Interviewer: A leucine on one of the target's helices sits between both helices of an 83-residue minibinder. The target is a DUF3240 family protein from Sulfuricurvum sp., or possibly one domain of it.

Target sequence: MTQERQLITIIVTPNIEETIVDWLLEKPGVDRFVSYQVKSYNKDHSGYSPLERVTGWKRKTALRVLFPSEQMPEVIRELKLNFANSGIYYRVTPFLDDGII

Starting binder: NDLEKQIEQIEKIIEILEKILAVLLKEEEEIKSSGDGSSEEEEEVEALIDSVAKIIIRLDDELDELQFELNKQRMEERREHHQ

The two are predicted to dock like this:
């Protein structure tokens, strides 16, 4: 059985979180999503700020959003188009089940 | 706009502190690469690095709180606009 929905995780610097949230809120069919702060660890430390060289990680925001699987290619295309060269990392994973009790 | 001004001010302070930290890290690297840096010099530089890094971390936490408040304010404004 193929999955009806996929989960996209979008990891961004905190300063563009507001813009991504605005974009997501304008999309039809997005009912809910979450954001949270993460520590991003990278084996390649080139481009680390002085603080990041001390701490060893980058402070970032992760957004997790569900979309129908057939919509995901368009979501990714829009993400790339609207936020080109923003340093966004994303991944898409299958999703088994969700609900509200 | 008060939240946006506070954010901008804190970002400018962080930028300055990052430059100071870069200088301290270079100084620490030079002391260590000399092979037998004075323990007094190493301790002093390490203490300054720790102090500056802690200040930047505290300011980053403040920015996160201010950005959260700004997002709440803008979401409330959007809700009112749609009514």
């Amino acid at each position: 059985m193929t999955q009806e929905r996929q989960l996209i995780t979008i990891i961004v610097t905190p300063n563009i979180e507001e813009t991504i949230v605005d974009w997501l809120l304008e999309k039809p069919g997005v009912d809910r999503f979450v954001s949270y702060q993460v520590k991003s660890y990278n084996k390649d430390h080139s481009g680390y700020s002085p603080l990041e060289r001390v701490t060893g990680w980058k402070r970032k925001t992760a957004l997790r959003v569900l979309f129908p699987s057939e919509q995901m290619p368009e979501v990714i295309r829009e993400l790339k188009l609207n936020f080109a060269n923003s340093g966004i990392y994303y991944r898409v994973t299958p999703f088994l089940d969700d609900g509200i009790i | 706009n008060d939240l946006e001004k506070q954010i901008e001010q804190i970002e400018k302070i962080i930028e300055i502190l990052e430059k100071i930290l870069a200088v301290l890290l270079k100084e620490e690297e030079e002391i260590k690469s000399s092979g037998d840096g004075s323990s007094e010099e190493e301790e002093e530089v390490e203490a300054l690095i720790d102090s500056v890094a802690k200040i930047i971390i505290r300011l980053d936490d403040e920015l996160d709180e201010l950005q959260f408040e700004l997002n709440k304010q803008r979401m409330e404004e959007r809700r009112e606009h749609h009514q």

What surrounds that leucine?

Designer: It is target L51, and binder E18, L21, I56 and I57 all meet it. Every structure and binding effect here is computed, not measured. Each step makes swaps in the parent, the best binder so far.

Interviewer: First come D60->Y and R78->H, on the second helix. D60 grazes target L51 and R59, while R78 forms a salt bridge with target D22. What is the net effect?

Designer: A predicted gain, so this becomes the parent. Y60 rests against target L51 and R59, and H78 against target L25. The added ring contacts may outweigh the lost bridge, though neither swap is isolated.

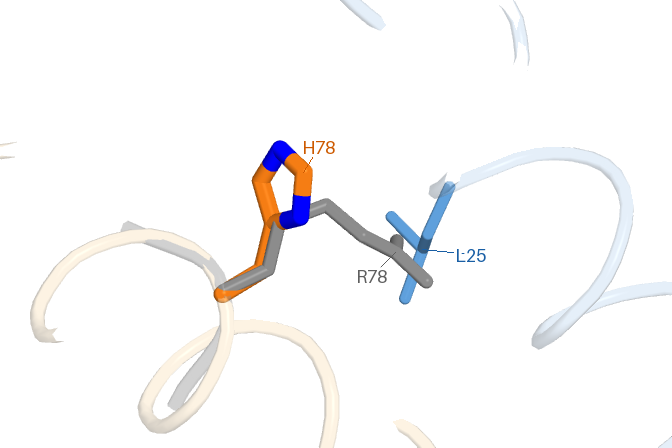
R78->H near target L25, old binder overlaid on the new pose, with the old side chain gray, the new orange and target residues blue. These views use one predicted model apiece and draw its polar contacts as dashes; the text follows the consensus of the predictions, so the two can differ.

Interviewer: Binder E18, on the first helix, hydrogen-bonds to the backbone of target L51. Is E18->R at least as good as the parent?

Designer: No, it is predicted to fall far short, with no reliable pose. A carboxylate can accept a hydrogen bond from a backbone NH and arginine cannot, which may explain it.

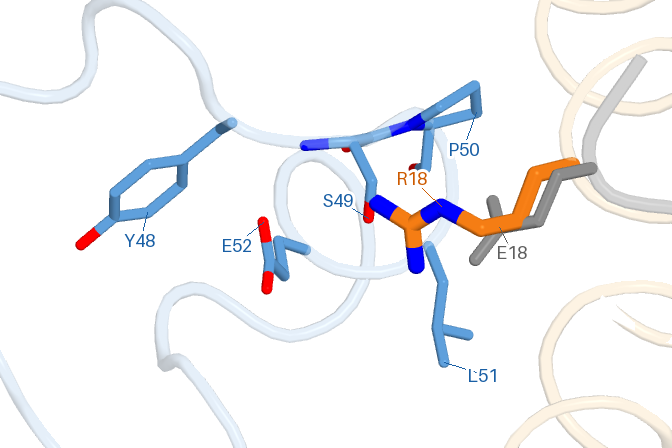
E18->R overlaid on the parent's pose, beside target S49, P50 and L51.

Interviewer: A22 lies against target P50, and Y60 against target L51 and R59. What would you anticipate from A22->G with Y60->V?

Designer: A predicted decline. G22 hardly reaches the proline, V60 keeps only the arginine, and binder Q67 loses target E17. Both swaps shrink side chains, so either could be responsible.

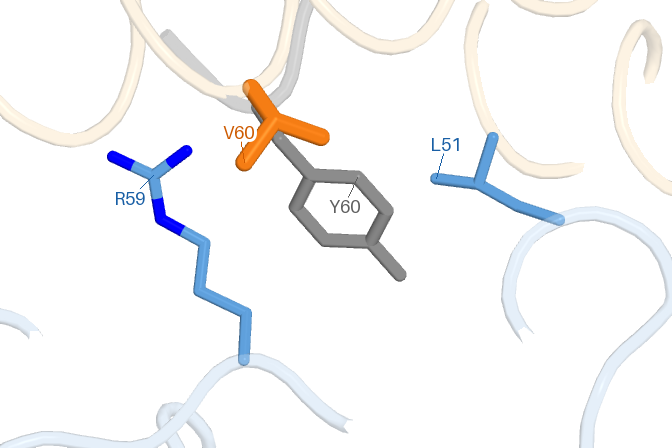
Y60->V with target L51 and R59.

Interviewer: Binder L21 covers target P50, L51 and V54, and binder L25 shares P50 and V54. What do L21->N and L25->F do overall?

Designer: They bring a large predicted loss, and no trustworthy placement. Asparagine is polar for such a greasy patch, and phenylalanine may crowd it.

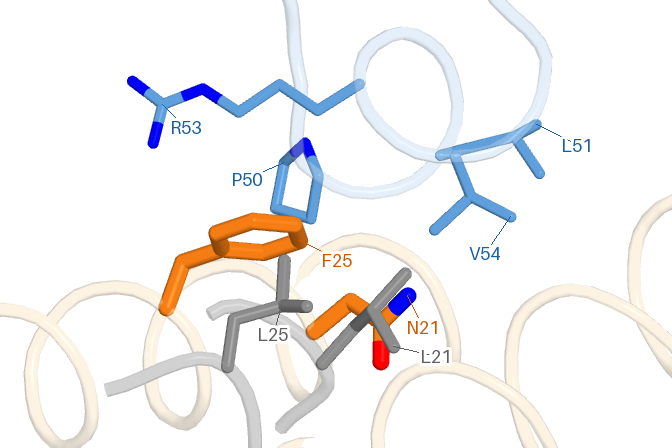
L21->N and L25->F around target P50, L51, R53 and V54.

Interviewer: Next are Y60->F and D64->E. Y60 contacts target L51 and R59, while D64 touches target Q37 and pairs with R59. Does that meet the parent's standard?

Designer: It matches it in the prediction, so the parent stays. Both new residues keep the same partners, suggesting that the tyrosine hydroxyl and the acid's exact length matter little.

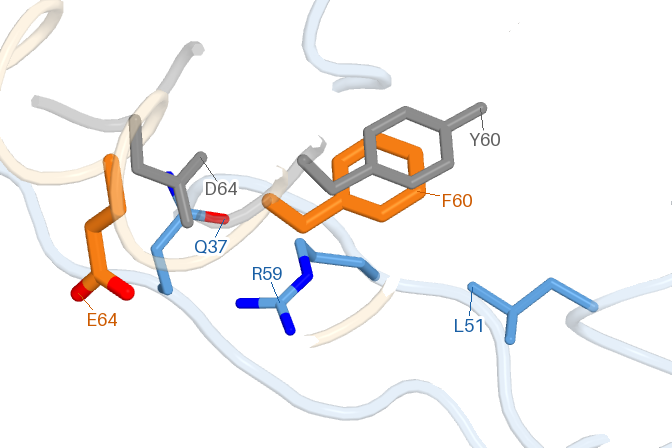
Y60->F and D64->E beside target Q37, L51 and R59.

Interviewer: Binder E4 sits near a like charge, target E18, and Y60 still lies on target L51 and R59. What do you expect from E4->R with Y60->W?

Designer: Essentially no predicted change, and neither is kept. R4 bridges to target E18 and W60 adds target W57, but binder D61 loses its bridge to target R59. These effects may cancel.

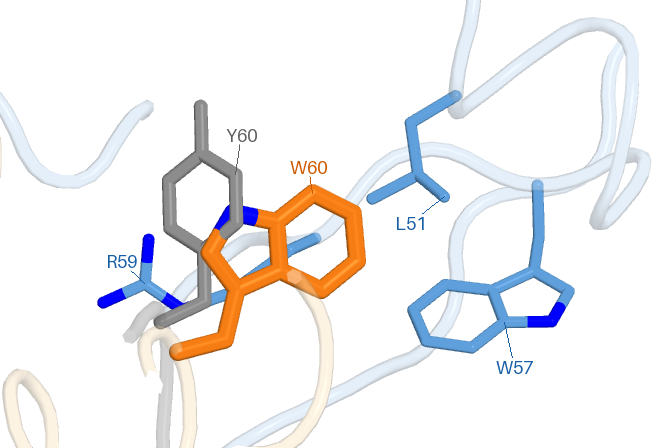
Y60->W among target L51, W57 and R59.

Interviewer: Binder E18 holds the backbone of target L51, and L21 covers target P50, L51 and V54. Where do E18->Q and L21->P leave binding?

Designer: Far weaker by prediction, without a dependable pose. Proline tends to break helices and glutamine removes the charge, but I cannot divide the blame.

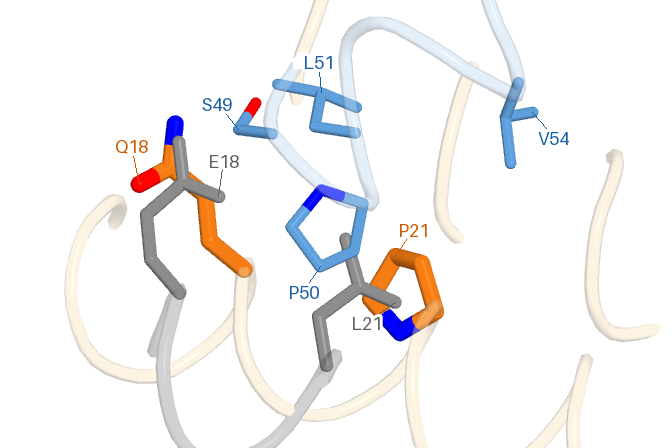
E18->Q and L21->P near target S49, P50, L51 and V54.

Interviewer: On the second helix, Q67 touches target E17 and L70 touches target E18. Does Q67->K with L70->Y clear the parent's bar?

Designer: Yes, it is predicted to surpass it, and both carry forward. K67 bridges to target E17 and hydrogen-bonds to the backbone of target P14. Y70 stays on target E18, which binder R74 lets go. Lysine plausibly suits this acidic stretch, though the tyrosine may contribute.

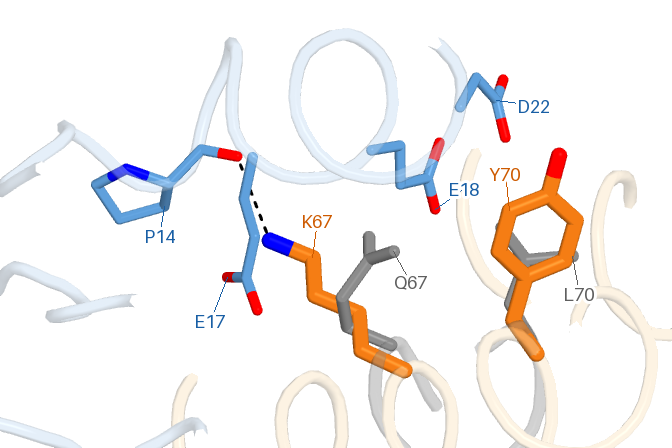
Q67->K and L70->Y facing target P14, E17, E18 and D22.

Interviewer: Suppose we combine L21->Y, where leucine meets target P50, L51 and V54, with Y60->W, over target L51 and R59?

Designer: Expect a steep decline, with no credible pose. Tryptophan was tolerated earlier alongside E4->R, so I suspect the tyrosine is too bulky for position 21.

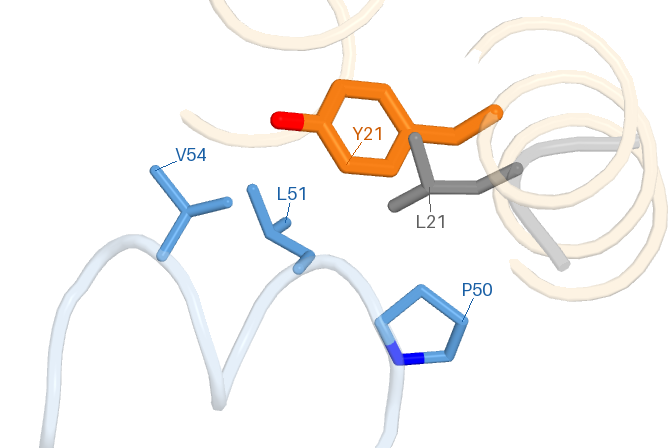
L21->Y against target P50, L51 and V54.

Interviewer: D64 touches target Q37 and bridges to target R59. What is the net result of D64->T?

Designer: No net effect is predicted, so aspartate stays. T64 keeps the glutamine contact without the bridge, which suggests that this charge pair is dispensable.

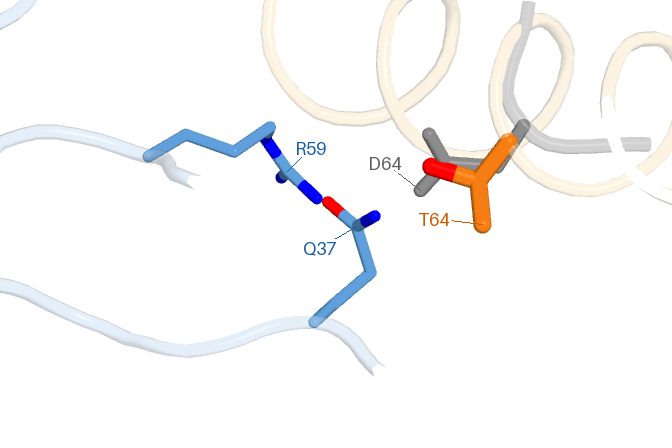
D64->T with target Q37 and R59.

Interviewer: Binder E18 now both leans on target L51 and bonds to its backbone. Can E18->F equal the parent?

Designer: No, the prediction puts it far below, and its placement is uncertain. Phenylalanine is hydrophobic like the leucine but cannot make that hydrogen bond, again pointing to a need for an acceptor.

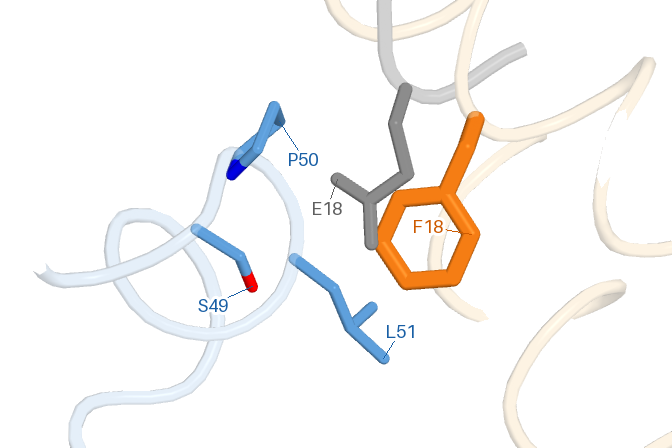
E18->F beside target S49, P50 and L51.

Interviewer: A22 rests on target P50, and I56 on target L51. What outcome would you expect for A22->W with I56->Y?

Designer: A sharp predicted drop, with no convincing pose. Either large ring could be too much for these close quarters.

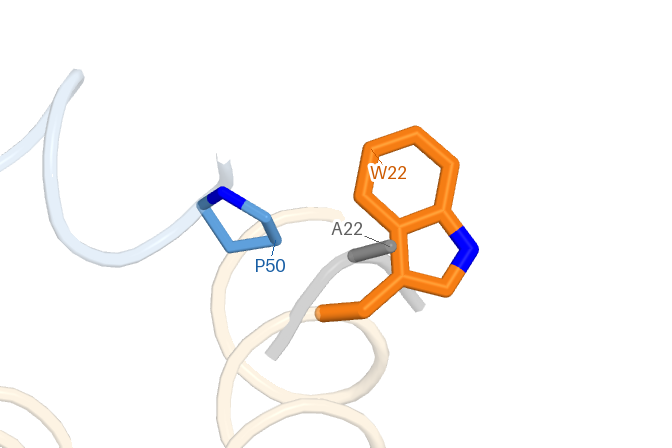
A22->W next to target P50.

Interviewer: E11, on the binder's first helix, has no lasting contact with the target. On balance, what does E11->K do?

Designer: It gives a predicted gain and joins the parent. K11 forms a salt bridge with target E18. Binder Y60 also gains target P14, and K67 settles against target E17 and E18. Turning an acid into a base probably complements this negative surface.

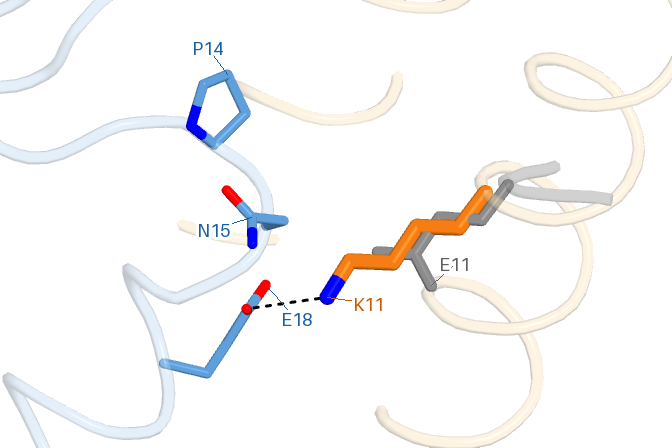
E11->K near target P14, N15 and E18.

Interviewer: A53, on the second helix, only brushes target L51 and V54. Does A53->L hold the parent's level?

Designer: No, it falls well short in the prediction. L53 reaches target V54, but binder E18 loses its backbone hydrogen bond and L21 loses target P50 and V54. The leucine seems to wedge those contacts apart.

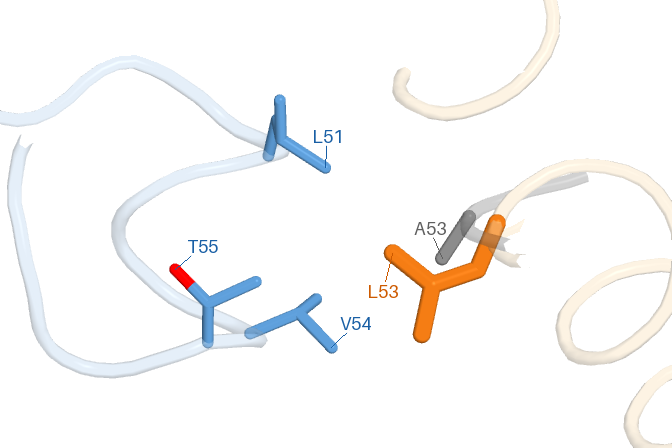
A53->L by target L51, V54 and T55.

Interviewer: Binder N71 sits against target V21 and F33. What would you anticipate from N71->Y?

Designer: A predicted improvement, making a new parent. Y71 keeps both, adds target E17 and E18, and hydrogen-bonds to E17. Binder R74 gains target L25 as H78 leaves it, and K67 slips off target E18. The ring probably fills a hydrophobic patch while its hydroxyl reaches the acidic rim.

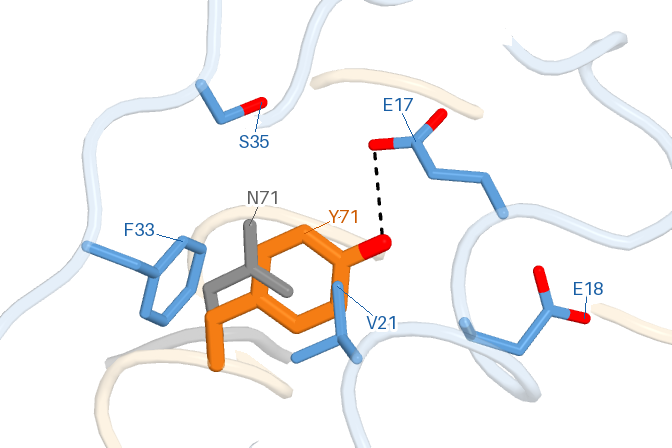
N71->Y amid target E17, E18, V21, F33 and S35.

Interviewer: Y60 now spans target P14, L51 and R59. What is the net effect of Y60->W alone?

Designer: A predicted loss. W60 gives up target L51. Binder K67 regains target E18, but D64, R74 and H78 lose their contacts with target Q37, L25 and V30 respectively. The larger ring may fit this parent poorly, and its earlier tie involved a second swap.

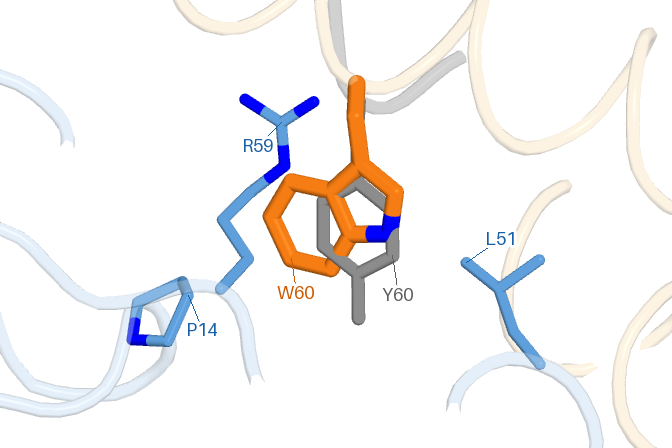
Y60->W with target P14, L51 and R59.

Interviewer: I10 makes no steady target contact, and I57 touches target L51. Is I10->T with I57->L as good as the parent?

Designer: It is predicted to tie, so the parent stands. T10 stays out of contact, while L57 keeps the leucine and adds target T55 and W57. The contacts don't explain why that brings no gain.

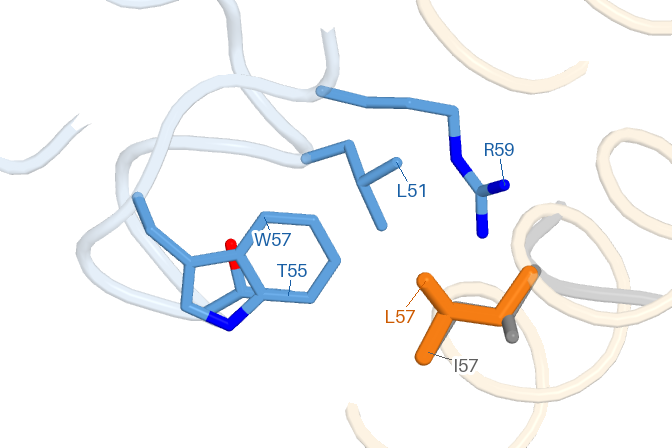
I57->L near target L51, T55, W57 and R59.

Interviewer: What if I57->L, at that same contact with target L51, comes with A53->T, where alanine skims target L51 and V54?

Designer: I would expect essentially no change, and neither is adopted. T53 meets target V54, L57 adds target T55, and binder H78 regains target L25. Threonine is apparently small enough to fit where leucine was not.

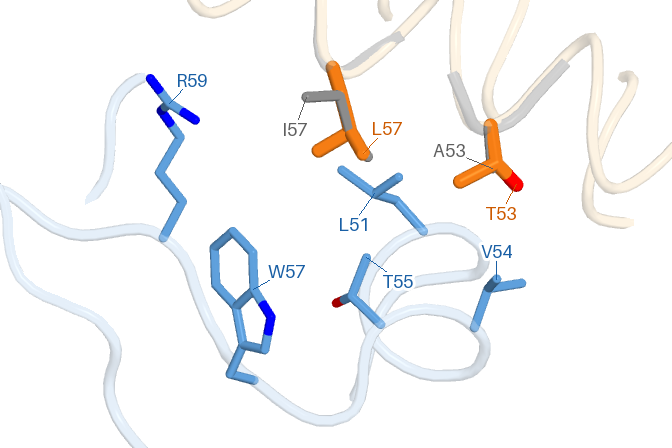
A53->T and I57->L around target L51, V54, T55, W57 and R59.

Interviewer: Y60 covers target P14, L51 and R59, while R74 lies on target D22 and L25, bridging to D22. How do Y60->E and R74->K net out?

Designer: As a predicted loss. E60 bridges to target R59 but abandons P14 and L51, and K74 scarcely reaches either old partner. Binder D64 and H78 also lose hydrogen bonds. One new bridge seemingly cannot repay all this, though the two swaps are not separated.

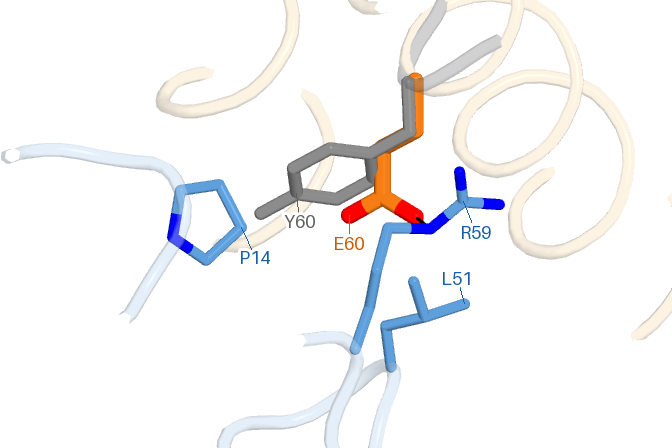
Y60->E beside target P14, L51 and R59.

Interviewer: Which design comes out best overall?

Designer: The parent carrying E11->K, D60->Y, Q67->K, L70->Y, N71->Y and R78->H. It is predicted to bind far better than the start, with a confidently modelled interface.

Its sequence is: NDLEKQIEQIKKIIEILEKILAVLLKEEEEIKSSGDGSSEEEEEVEALIDSVAKIIIRLYDELDELKFEYYKQRMEEHREHHQ

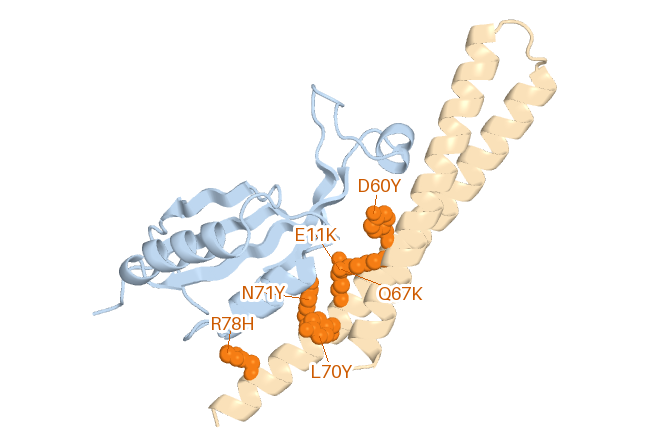
The final complex, with the target pale blue, the binder pale orange and the changed side chains as orange spheres.

Interviewer: So what does this target want from a binder?

Designer: The predictions favor a snug fit around target P50, L51 and V54. Binder E18 supplies the backbone hydrogen bond, L21, L25, I56 and I57 supply aliphatic packing, and positions 22 and 53 stay small. Most of those were changed only in pairs, so their individual roles are less certain.

Beyond that core, they favor tyrosine or perhaps phenylalanine at binder 60, across target P14, L51 and R59, and tyrosine at 71, over target V21 and F33. The target's acidic E17, E18 and D22 suit binder K11, K67 and R74, with Y70 alongside. Binder 64 is more forgiving.

They disfavor replacing binder E18, adding bulk at 21, 22 or 53, and putting a polar residue or proline at 21. An extra contact is of little predicted use if it displaces the ones around target L51.